Side-chain substitutions in a nanobody and their predicted effects on binding

The target was the gamma-butyrobetaine hydroxylase-like N-terminal domain-containing protein, with this sequence: MTTKHRPTEIHLHQKSRVLELVYDNGVRHKLPCEFLRVYSPSAEVTGHGPGQEVLQLGKEDVNINAIEPVGNYAVKLVFSDGHDTGIFDWNYLYRMGEDQDALWQKYLKRLADAGHQRKVN

The starting nanobody, numbered sequentially and not by an antibody scheme, was: QVQLVESGGGLVQPGGSLRLSCAASGRGFGDYIMNWVRQPPGKGLEWVSGISWSGDKTTYADSVEGRFTIIRDNDKKMVYLQMTSLKTEDTAVYYCARTLPGLGIYFYEGQGTQVTVSS

Predicted starting complex, target first:
């Protein structure tokens, strides 16, 4: 798989719980830690294939404790809730940023369909 | 938990000196190339200086070469930037950033430390 866009900067904003990425094409994305956590590309989240995704609940306050490079194509994000099994390649992070609003609305719909209300205070 | 914490900034007159510190925590500090980068008011991030794993190779942006010195202490997990002959153009928030060899990506997570050079 060929990386289409490579980041040049990765800035973790601990207080606001945002991962900021700047890419070689000048695109800048600010990805909330909750968003990254609930869409982690780990089997814990994605399941064993399409349609087997596991709905992630209660992740409103999750932060990133560490960012560990994986080869030259990805990072492993170590979350404050102990989740560290997702390997986020650059293409996936870029698509998360481009599709952020749509993916977030999809997640909110999944929560509503499951009868779960997010904590907002 | 923040892995990198910058300190040592302040208000200084042109021609003055400051020493910035970066305290690291977590695993694998000795595996990183360490850098100082800065963000001047209203501008994007600029690379300032880098230092190899062992500290035996240092590099500097043309604008700071001869005035700034980067130092690391792997036992204490510290990186320093000794700044001398400061100019108003050096005014910026300074960040400590890491890379791995072969990656062209700056990873940073501290709040930075403000350096203001003004008469």
């Amino acid at each position: 798989m060929t990386t289409k866009h490579r980041p040049t900067e990765i800035h973790l904003h601990q207080k606001s719980r945002v991962l900021e990425l700047v890419y070689d094409n000048g695109v800048r994305h600010k990805l909330p830690c909750e968003f990254l956590r609930v869409y982690s590309p780990s089997a814990e989240v994605t399941g064993h294939g399409p349609g087997q995704e596991v709905l992630q609940l209660g992740k409103e306050d999750v932060n990133i404790n560490a960012i560990e490079p994986v080869g030259n194509y990805a990072v492993k994000l170590v979350f404050s809730d102990g989740h560290d099994t997702g390997i986020f390649d650059w293409n996936y992070l870029y698509r998360m940023g481009e599709d952020q609003d749509a993916l977030w609305q999809k997640y909110l719909k999944r929560l509503a369909d499951a009868g779960h209300q997010r904590k907002v205070n | 938990q923040v892995q990198l914490v910058e300190s040592g900034g302040g208000l200084v007159q042109p021609g003055g000196s400051l020493r910035l510190s970066c305290a690291a925590s977590g695993r694998g500090f000795g595996d990183y190339i360490m850098n100082w980068v800065r963000q001047p008011p209203g501008k994007g991030l600029e690379w300032v200086s880098g230092i190899s794993w062992s500290g035996d190779k240092t590099t500097y942006a043309d604008s700071v070469e001869g005035r700034f010195t980067i130092i690391r202490d792997n036992d204490k997990k510290m990186v320093y930037l000794q700044m001398t002959s400061l100019k108003t153009e050096d005014t910026a928030v300074y960040y400590c950033a890491r890379t791995l060899p072969g990656l062209g990506i700056y990873f940073y997570e501290g709040q930075g430390t403000q350096v203001t050079v003004s008469s």

All structures and binding outcomes here were computed, and none was measured.

We begin with I105->L, in the binder's CDR3 loop. Following this substitution, the complex was predicted to be far less stable than with the starting design, our first reference. I105 had rested against the target's P7, E9, I10 and W90, but with leucine the nanobody could not be placed reliably. The two side chains are the same size and differ in where they branch, which suggests that shape mattered here.

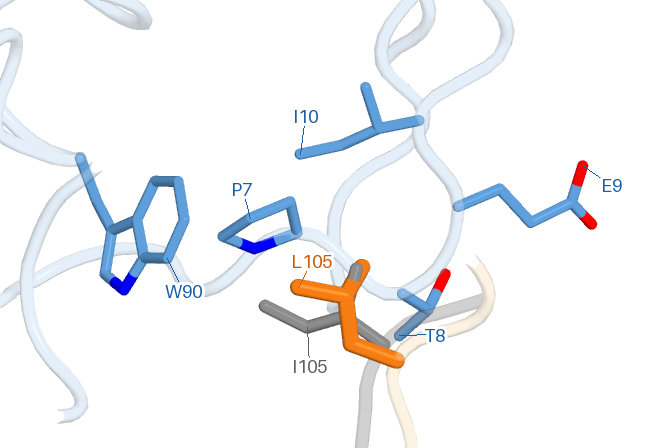
Binder I105->L beside target P7, E9, I10 and W90, with the old side chain in gray, the new one in orange and target residues in blue. The close-ups each come from a single predicted structure, whose polar contacts are dashed; some don't hold up in repeat predictions, and the text doesn't count them.

The second trial was G104->Y + Y108->W. Adding this pair to the binder was expected to make binding much weaker. G104 had only grazed the target's T8. Y108 had made backbone hydrogen bonds with target I10 and L12, and had both packed against and hydrogen-bonded to H11. The variant had no dependable binding position. Either larger ring could have crowded the interface, but we cannot separate their effects.

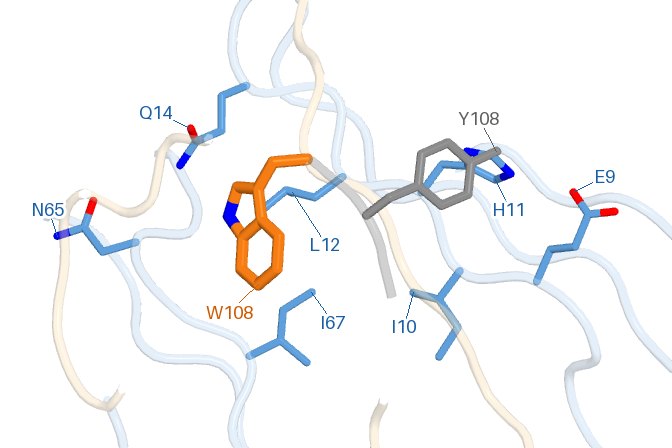
Binder Y108->W, with target residues including E9, I10, H11 and L12.

Next came I105->W. When it was applied, predicted contact with the target weakened sharply. The packing of isoleucine against target P7, E9, I10 and W90 gave way to an uncertain arrangement of the two proteins. Tryptophan offers plenty of nonpolar surface, so, as with leucine, the likely lesson is that hydrophobicity could not make up for a different shape.

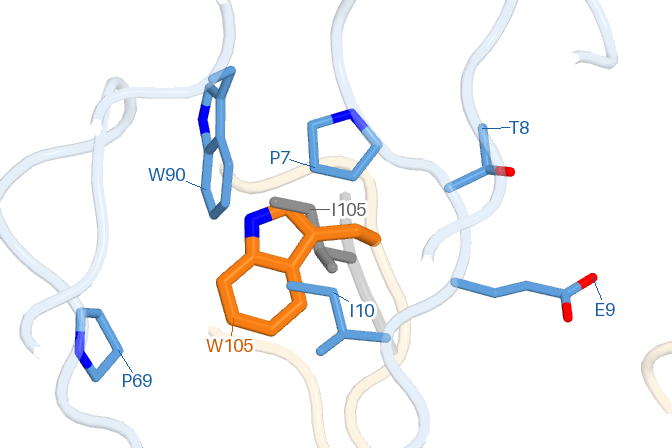
Binder I105->W, with target P7, E9, I10, P69 and W90.

The fourth trial was Y106->R. In models of the complex, this variant bound more favorably than the reference. Arginine kept the hydrogen bonds that tyrosine had made with target T8 and I10, which ran from backbone to backbone and needed no particular side chain. Nearby, binder Y108 began to pack against target E9, while binder L45 lost that contact. A positive charge may have suited the neighborhood of the acidic E9, although no salt bridge appeared. The Y106->R variant became the reference.

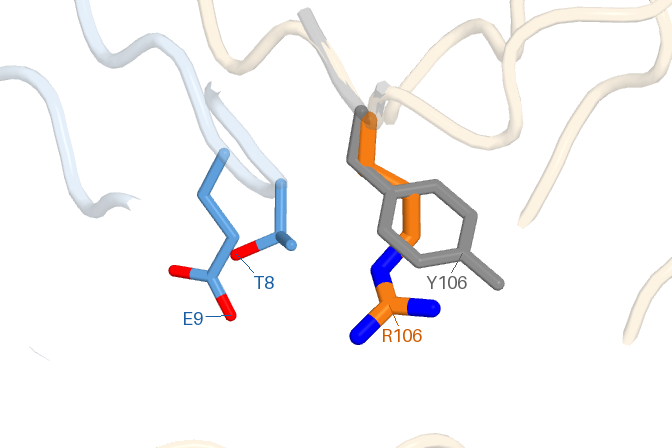
Binder Y106->R beside target T8 and E9.

On that background came L100->Q, after which the modelled complex was far less stable. L100 had lain against the target's P69, and the glutamine variant found no convincing position on the target. A proline ring presents a small nonpolar surface, which a leucine can plausibly cover better than a polar amide can.

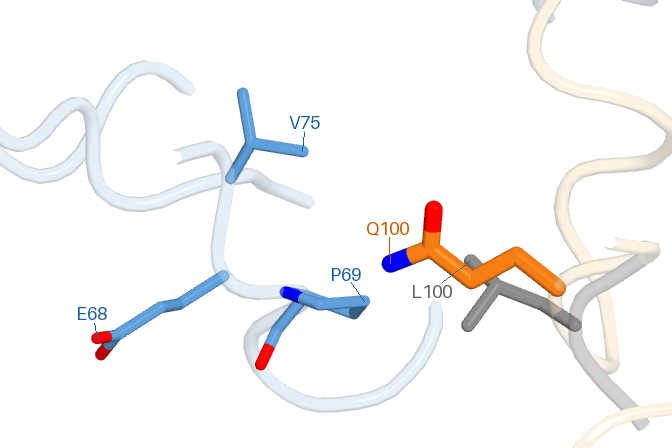
Binder L100->Q overlaid on the reference pose, with target E68, P69 and V75.

The sixth trial added Y108->N to the binder, and binding was predicted to become much weaker. Tyrosine had packed against target E9 and H11 while its backbone paired with I10 and L12. With asparagine, the binding mode was left unresolved. Asparagine has the same backbone groups, so the loss probably began with its short side chain, which cannot supply a ring's broad surface.

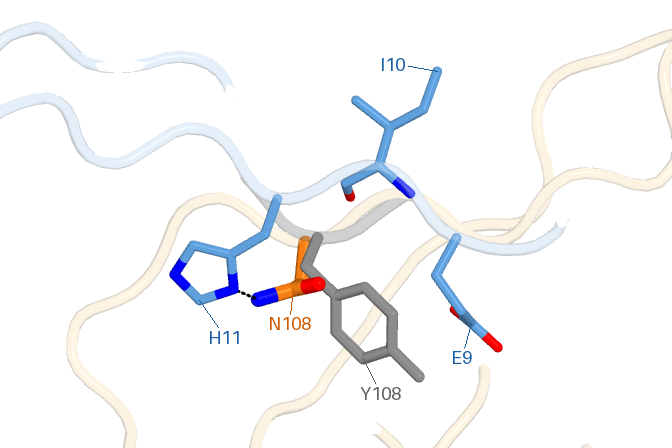
Binder Y108->N, with target E9, I10 and H11.

When L103->F + R106->K was applied, computed contact with the target weakened greatly. L103 had leaned on target N72, and R106 had made the backbone bonds to T8 and I10. The variant could not be positioned well enough to say what became of either. Phenylalanine added a rigid ring, and lysine kept the charge while giving up arginine's flat guanidinium group. Either change, or both, could have been responsible.

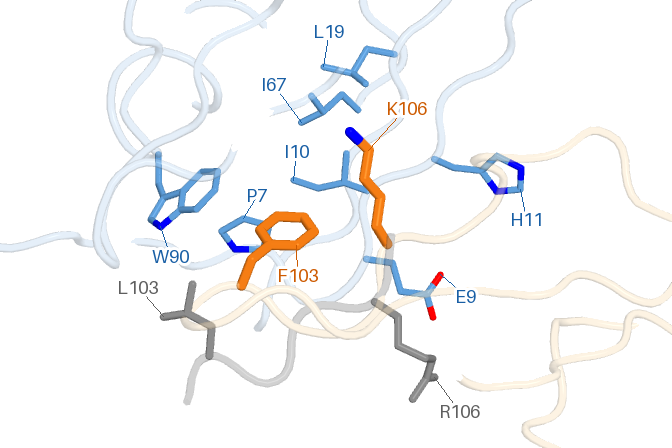
Binder L103->F + R106->K overlaid on the reference pose, with target residues including P7, E9, I10 and W90.

The eighth trial combined L100->R + F107->V. In the modelled complex, this variant bound far less favorably than the reference. L100 had covered target P69, and F107 had reached across a nonpolar patch formed by target I10, I67, P69 and V75. No trustworthy arrangement emerged afterward. A charge at position 100 could have been costly, which would fit the glutamine result, but the ring at 107 was removed at the same time, so this trial could not assign the blame.

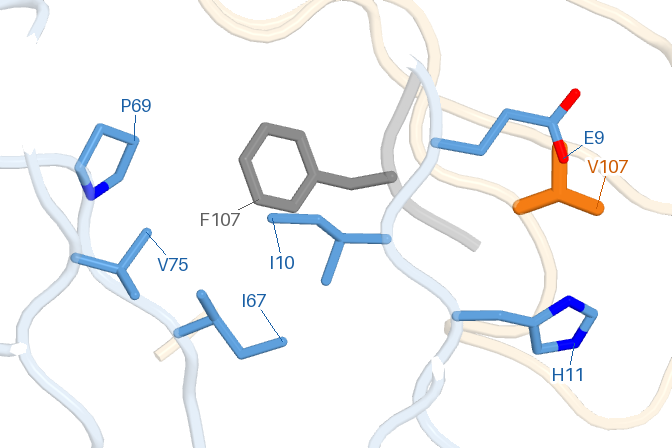
Binder F107->V overlaid on the reference pose, with target residues including I10, I67, P69 and V75.

Then came Y108->K. Following this substitution, the predicted stability of the complex fell steeply. You might expect a lysine to pair with the target's E9, but the variant had no reliable placement in which to see such a pair. A flexible, charged chain apparently could not stand in for the ring that had rested on target E9 and H11.

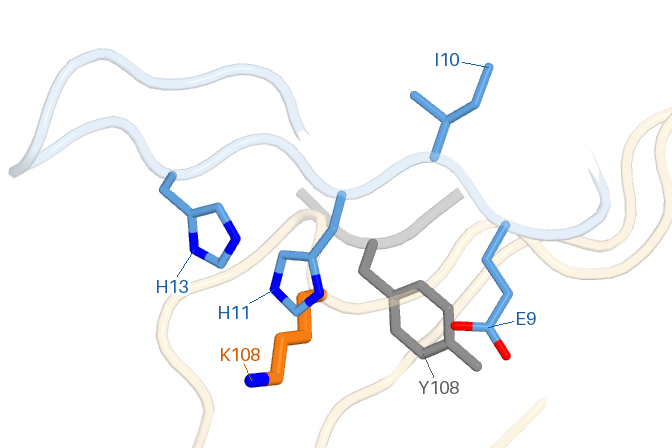
Binder Y108->K overlaid on the reference pose, with target E9, I10, H11 and H13.

The tenth trial was R98->M, at the base of CDR3. Adding it was expected to make binding far weaker. R98 had donated a hydrogen bond to the backbone of target I67, and with methionine the nanobody's position became uncertain. Methionine is also long and flexible, but its side chain has no donor, so that bond may have been an important anchor.

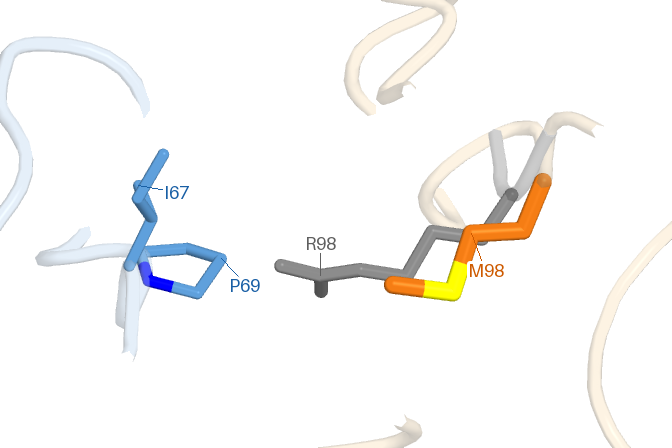
Binder R98->M, with target I67 and P69.

When Y108->H was applied in the next trial, contact with the target was predicted to weaken a great deal. In place of tyrosine's packing on target E9 and H11, there was no well-defined interface to inspect. Histidine is aromatic but smaller and more polar, which suggests that simply having a ring was not enough.

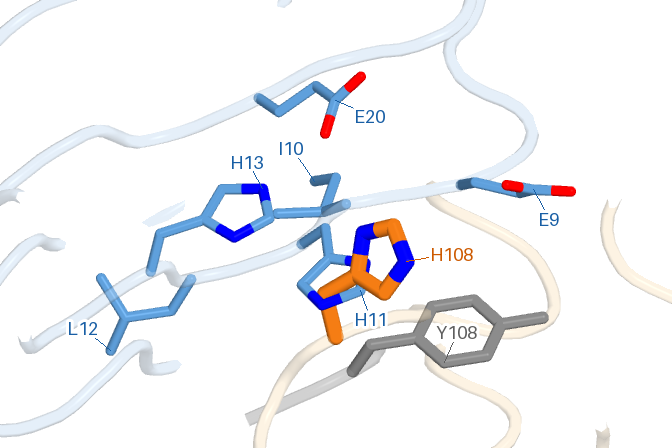
Binder Y108->H overlaid on the reference pose, with target residues including E9, I10, H11 and L12.

The twelfth trial was Y108->Q, and in the models this variant bound much less favorably than the reference. Neither the packing on target E9 and H11 nor the backbone pairing with I10 and L12 could be confirmed, because the placement was too doubtful. Glutamine reaches farther than asparagine, but the longer amide seemed no better able to replace tyrosine.

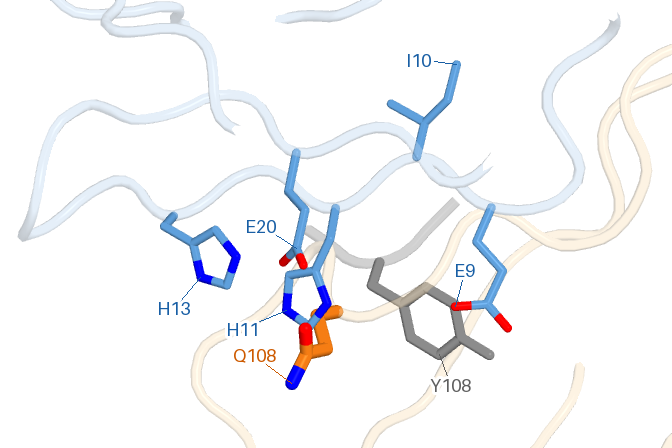
Binder Y108->Q overlaid on the reference pose, with target residues including E9, I10 and H11.

The reference still carried only Y106->R when L103->T + F107->V was tried. Following these substitutions, the complex was predicted to be far more stable. Threonine packed against target N72, as leucine had. Valine kept the contact with target I10 but gave up phenylalanine's reach to I67, P69 and V75.

Both new residues branch at the beta carbon, which favors an extended backbone and may have helped the loop lie along the target's strand. Threonine is also a more polar neighbor for an asparagine. The contacts alone did not explain the gain, and neither substitution can take sole credit. Notice, though, that F107->V had also been present in the eighth trial, which casts more suspicion on its partner there, L100->R. This variant became the reference.

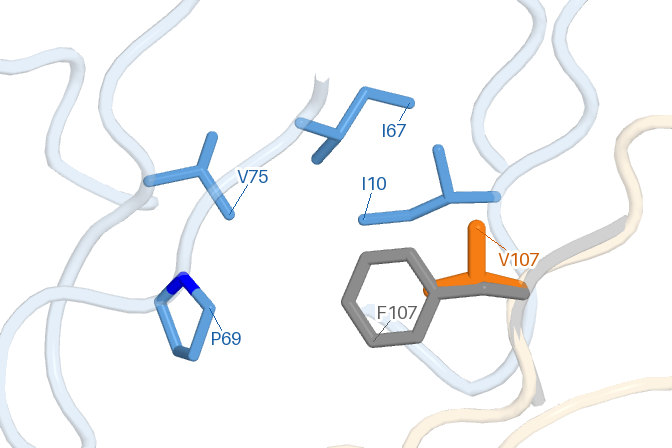
Binder F107->V, with target I10, I67, P69 and V75.

The fourteenth trial added G102->N to the binder, and predicted binding stayed about the same. Glycine had only brushed target N72, and asparagine did likewise. Binder Q1 picked up a contact with target N65, to no evident benefit. Position 102 seemed to have room for this side chain but little use for it, and the substitution was not kept.

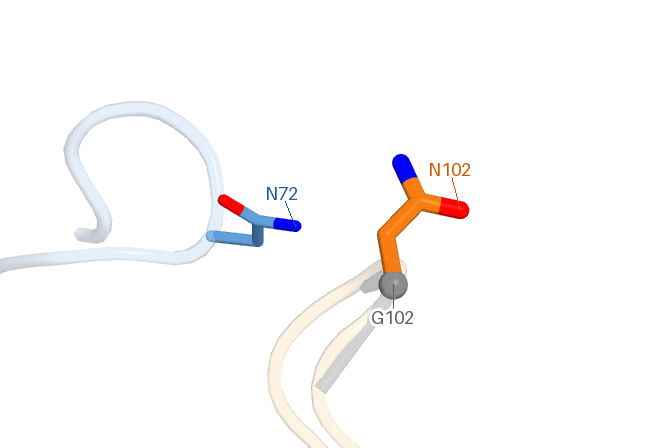
Binder G102->N beside target N72.

When I105->G was applied, modelled contact with the target weakened severely. Glycine removed the whole side chain that had nestled against target P7, E9, I10 and W90, and no credible binding geometry remained. A larger residue, a smaller one and an isomer had now all fared badly, pointing to a close fit for isoleucine. Glycine may also have loosened the loop.

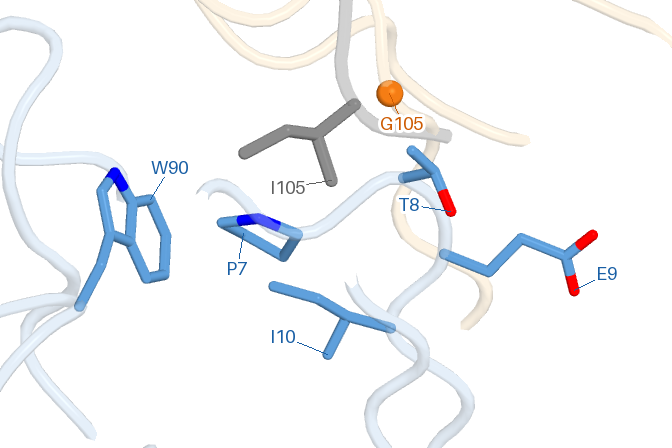
Binder I105->G, with target P7, E9, I10 and W90.

The sixteenth trial repeated Y108->H, now alongside T103 and V107. In the computed complex, this variant bound far less favorably than the reference, though this time the interface could be read. Histidine kept the backbone bonds to target I10 and L12, and it packed against and hydrogen-bonded to H11, but it lost the packing on E9. Binder L45 and R106 came into contact with target E9, and binder Y95 with target H11, without making up the difference. Tyrosine's value may have lain in spanning E9 and H11 together.

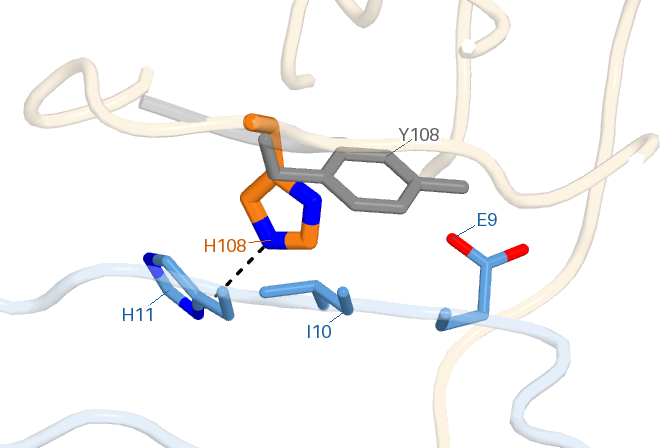
Binder Y108->H, with target E9, I10 and H11.

Y108->Q was also repeated on this background, and following it the predicted complex was much less stable. Glutamine preserved the backbone pairing and the packing on target H11, while losing that on E9. Binder Y95 gained contact with H11, and binder R106 packed against E9 and formed a salt bridge with it. So even a new salt bridge apparently did not compensate for the missing tyrosine.

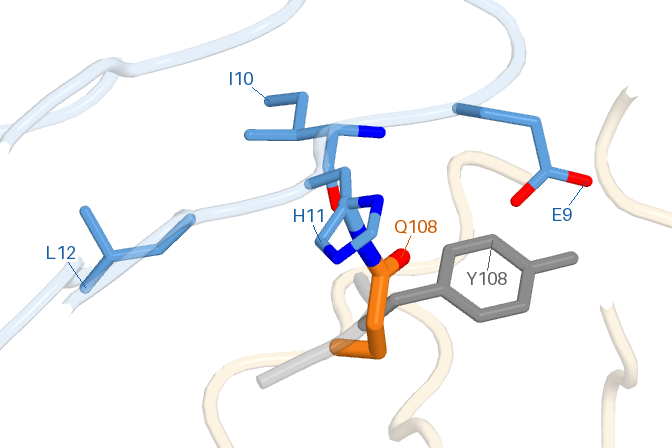
Binder Y108->Q, with target E9, I10, H11 and L12.

The eighteenth trial was T103->V. Adding it to the binder was expected to make binding weaker. Both residues packed against target N72, so the contacts did not distinguish them. They are nearly the same shape, with a methyl in valine where threonine has a hydroxyl. We can infer that the hydroxyl helped, perhaps by suiting the polar surroundings of N72, although no hydrogen bond to it was seen. Threonine stayed.

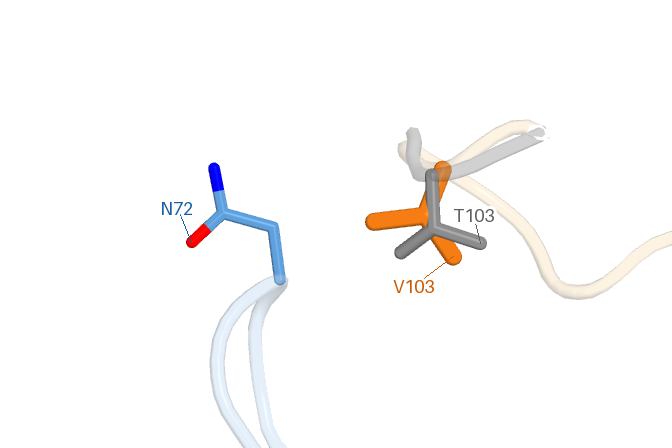
Binder T103->V beside target N72.

Then came W53->G, in the binder's CDR2. When it was applied, predicted contact with the target strengthened. Neither tryptophan nor glycine touched the target consistently, but binder Y32 gained packing against target P69. Removing a bulky side chain may have let the neighboring loops settle differently, though the contacts did not establish that. This substitution was kept.

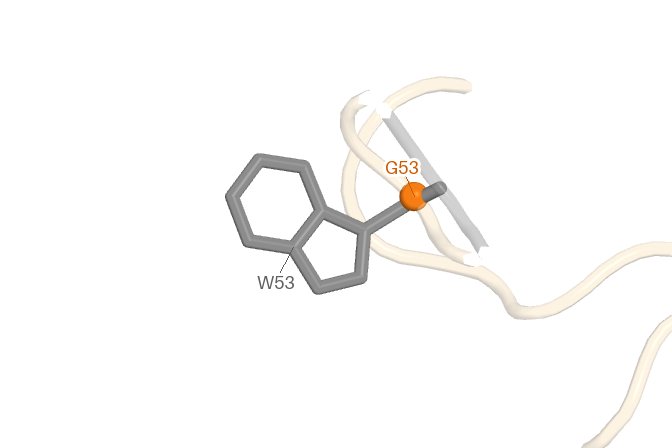
Binder W53->G, with no target residue near enough to be drawn.

That variant was the best overall. It carried W53->G + L103->T + Y106->R + F107->V and was predicted to bind far better than the start, with a confidently modelled interface. Its sequence was: QVQLVESGGGLVQPGGSLRLSCAASGRGFGDYIMNWVRQPPGKGLEWVSGISGSGDKTTYADSVEGRFTIIRDNDKKMVYLQMTSLKTEDTAVYYCARTLPGTGIRVYEGQGTQVTVSS

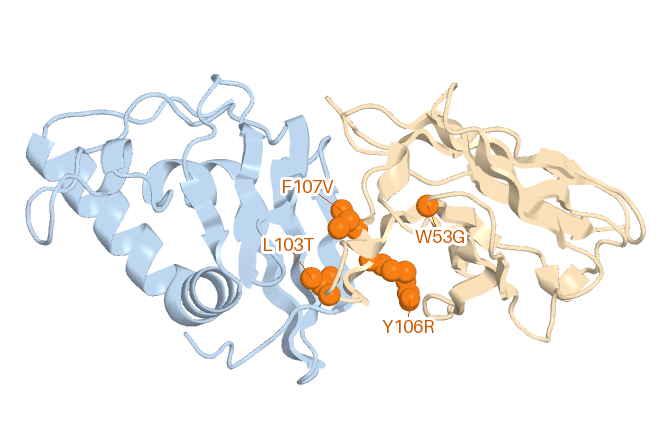
The whole final complex, with the target in pale blue, the binder in pale orange and the side chains that differ from the start as orange spheres.

So what does this target want from a binder? The predictions favored a CDR3 running along the target's strand from T8 to L12, paired to it through the backbones of binder positions 106 and 108. They favored isoleucine at 105, fitted against target P7, E9, I10 and W90, and tyrosine at 108, lying across target E9 and H11. On the other side of the site, they favored binder R98 as a hydrogen-bond donor to the backbone of target I67, and the nonpolar binder L100 against target P69. In the final model, binder Y32 and P101 also met that proline, and binder R27 formed a salt bridge with target E68 while lying near the like charge of K76, but those positions were never varied.

Around that core, the predictions preferred arginine to tyrosine at binder position 106, threonine to valine at 103, and glycine to tryptophan at 53. A compact valine at 107, against target I10, did well in company with T103. What they argued against was reshaping I105, making position 100 polar, removing the donor at 98, or trading Y108 for a smaller polar or charged residue, even when new contacts appeared elsewhere.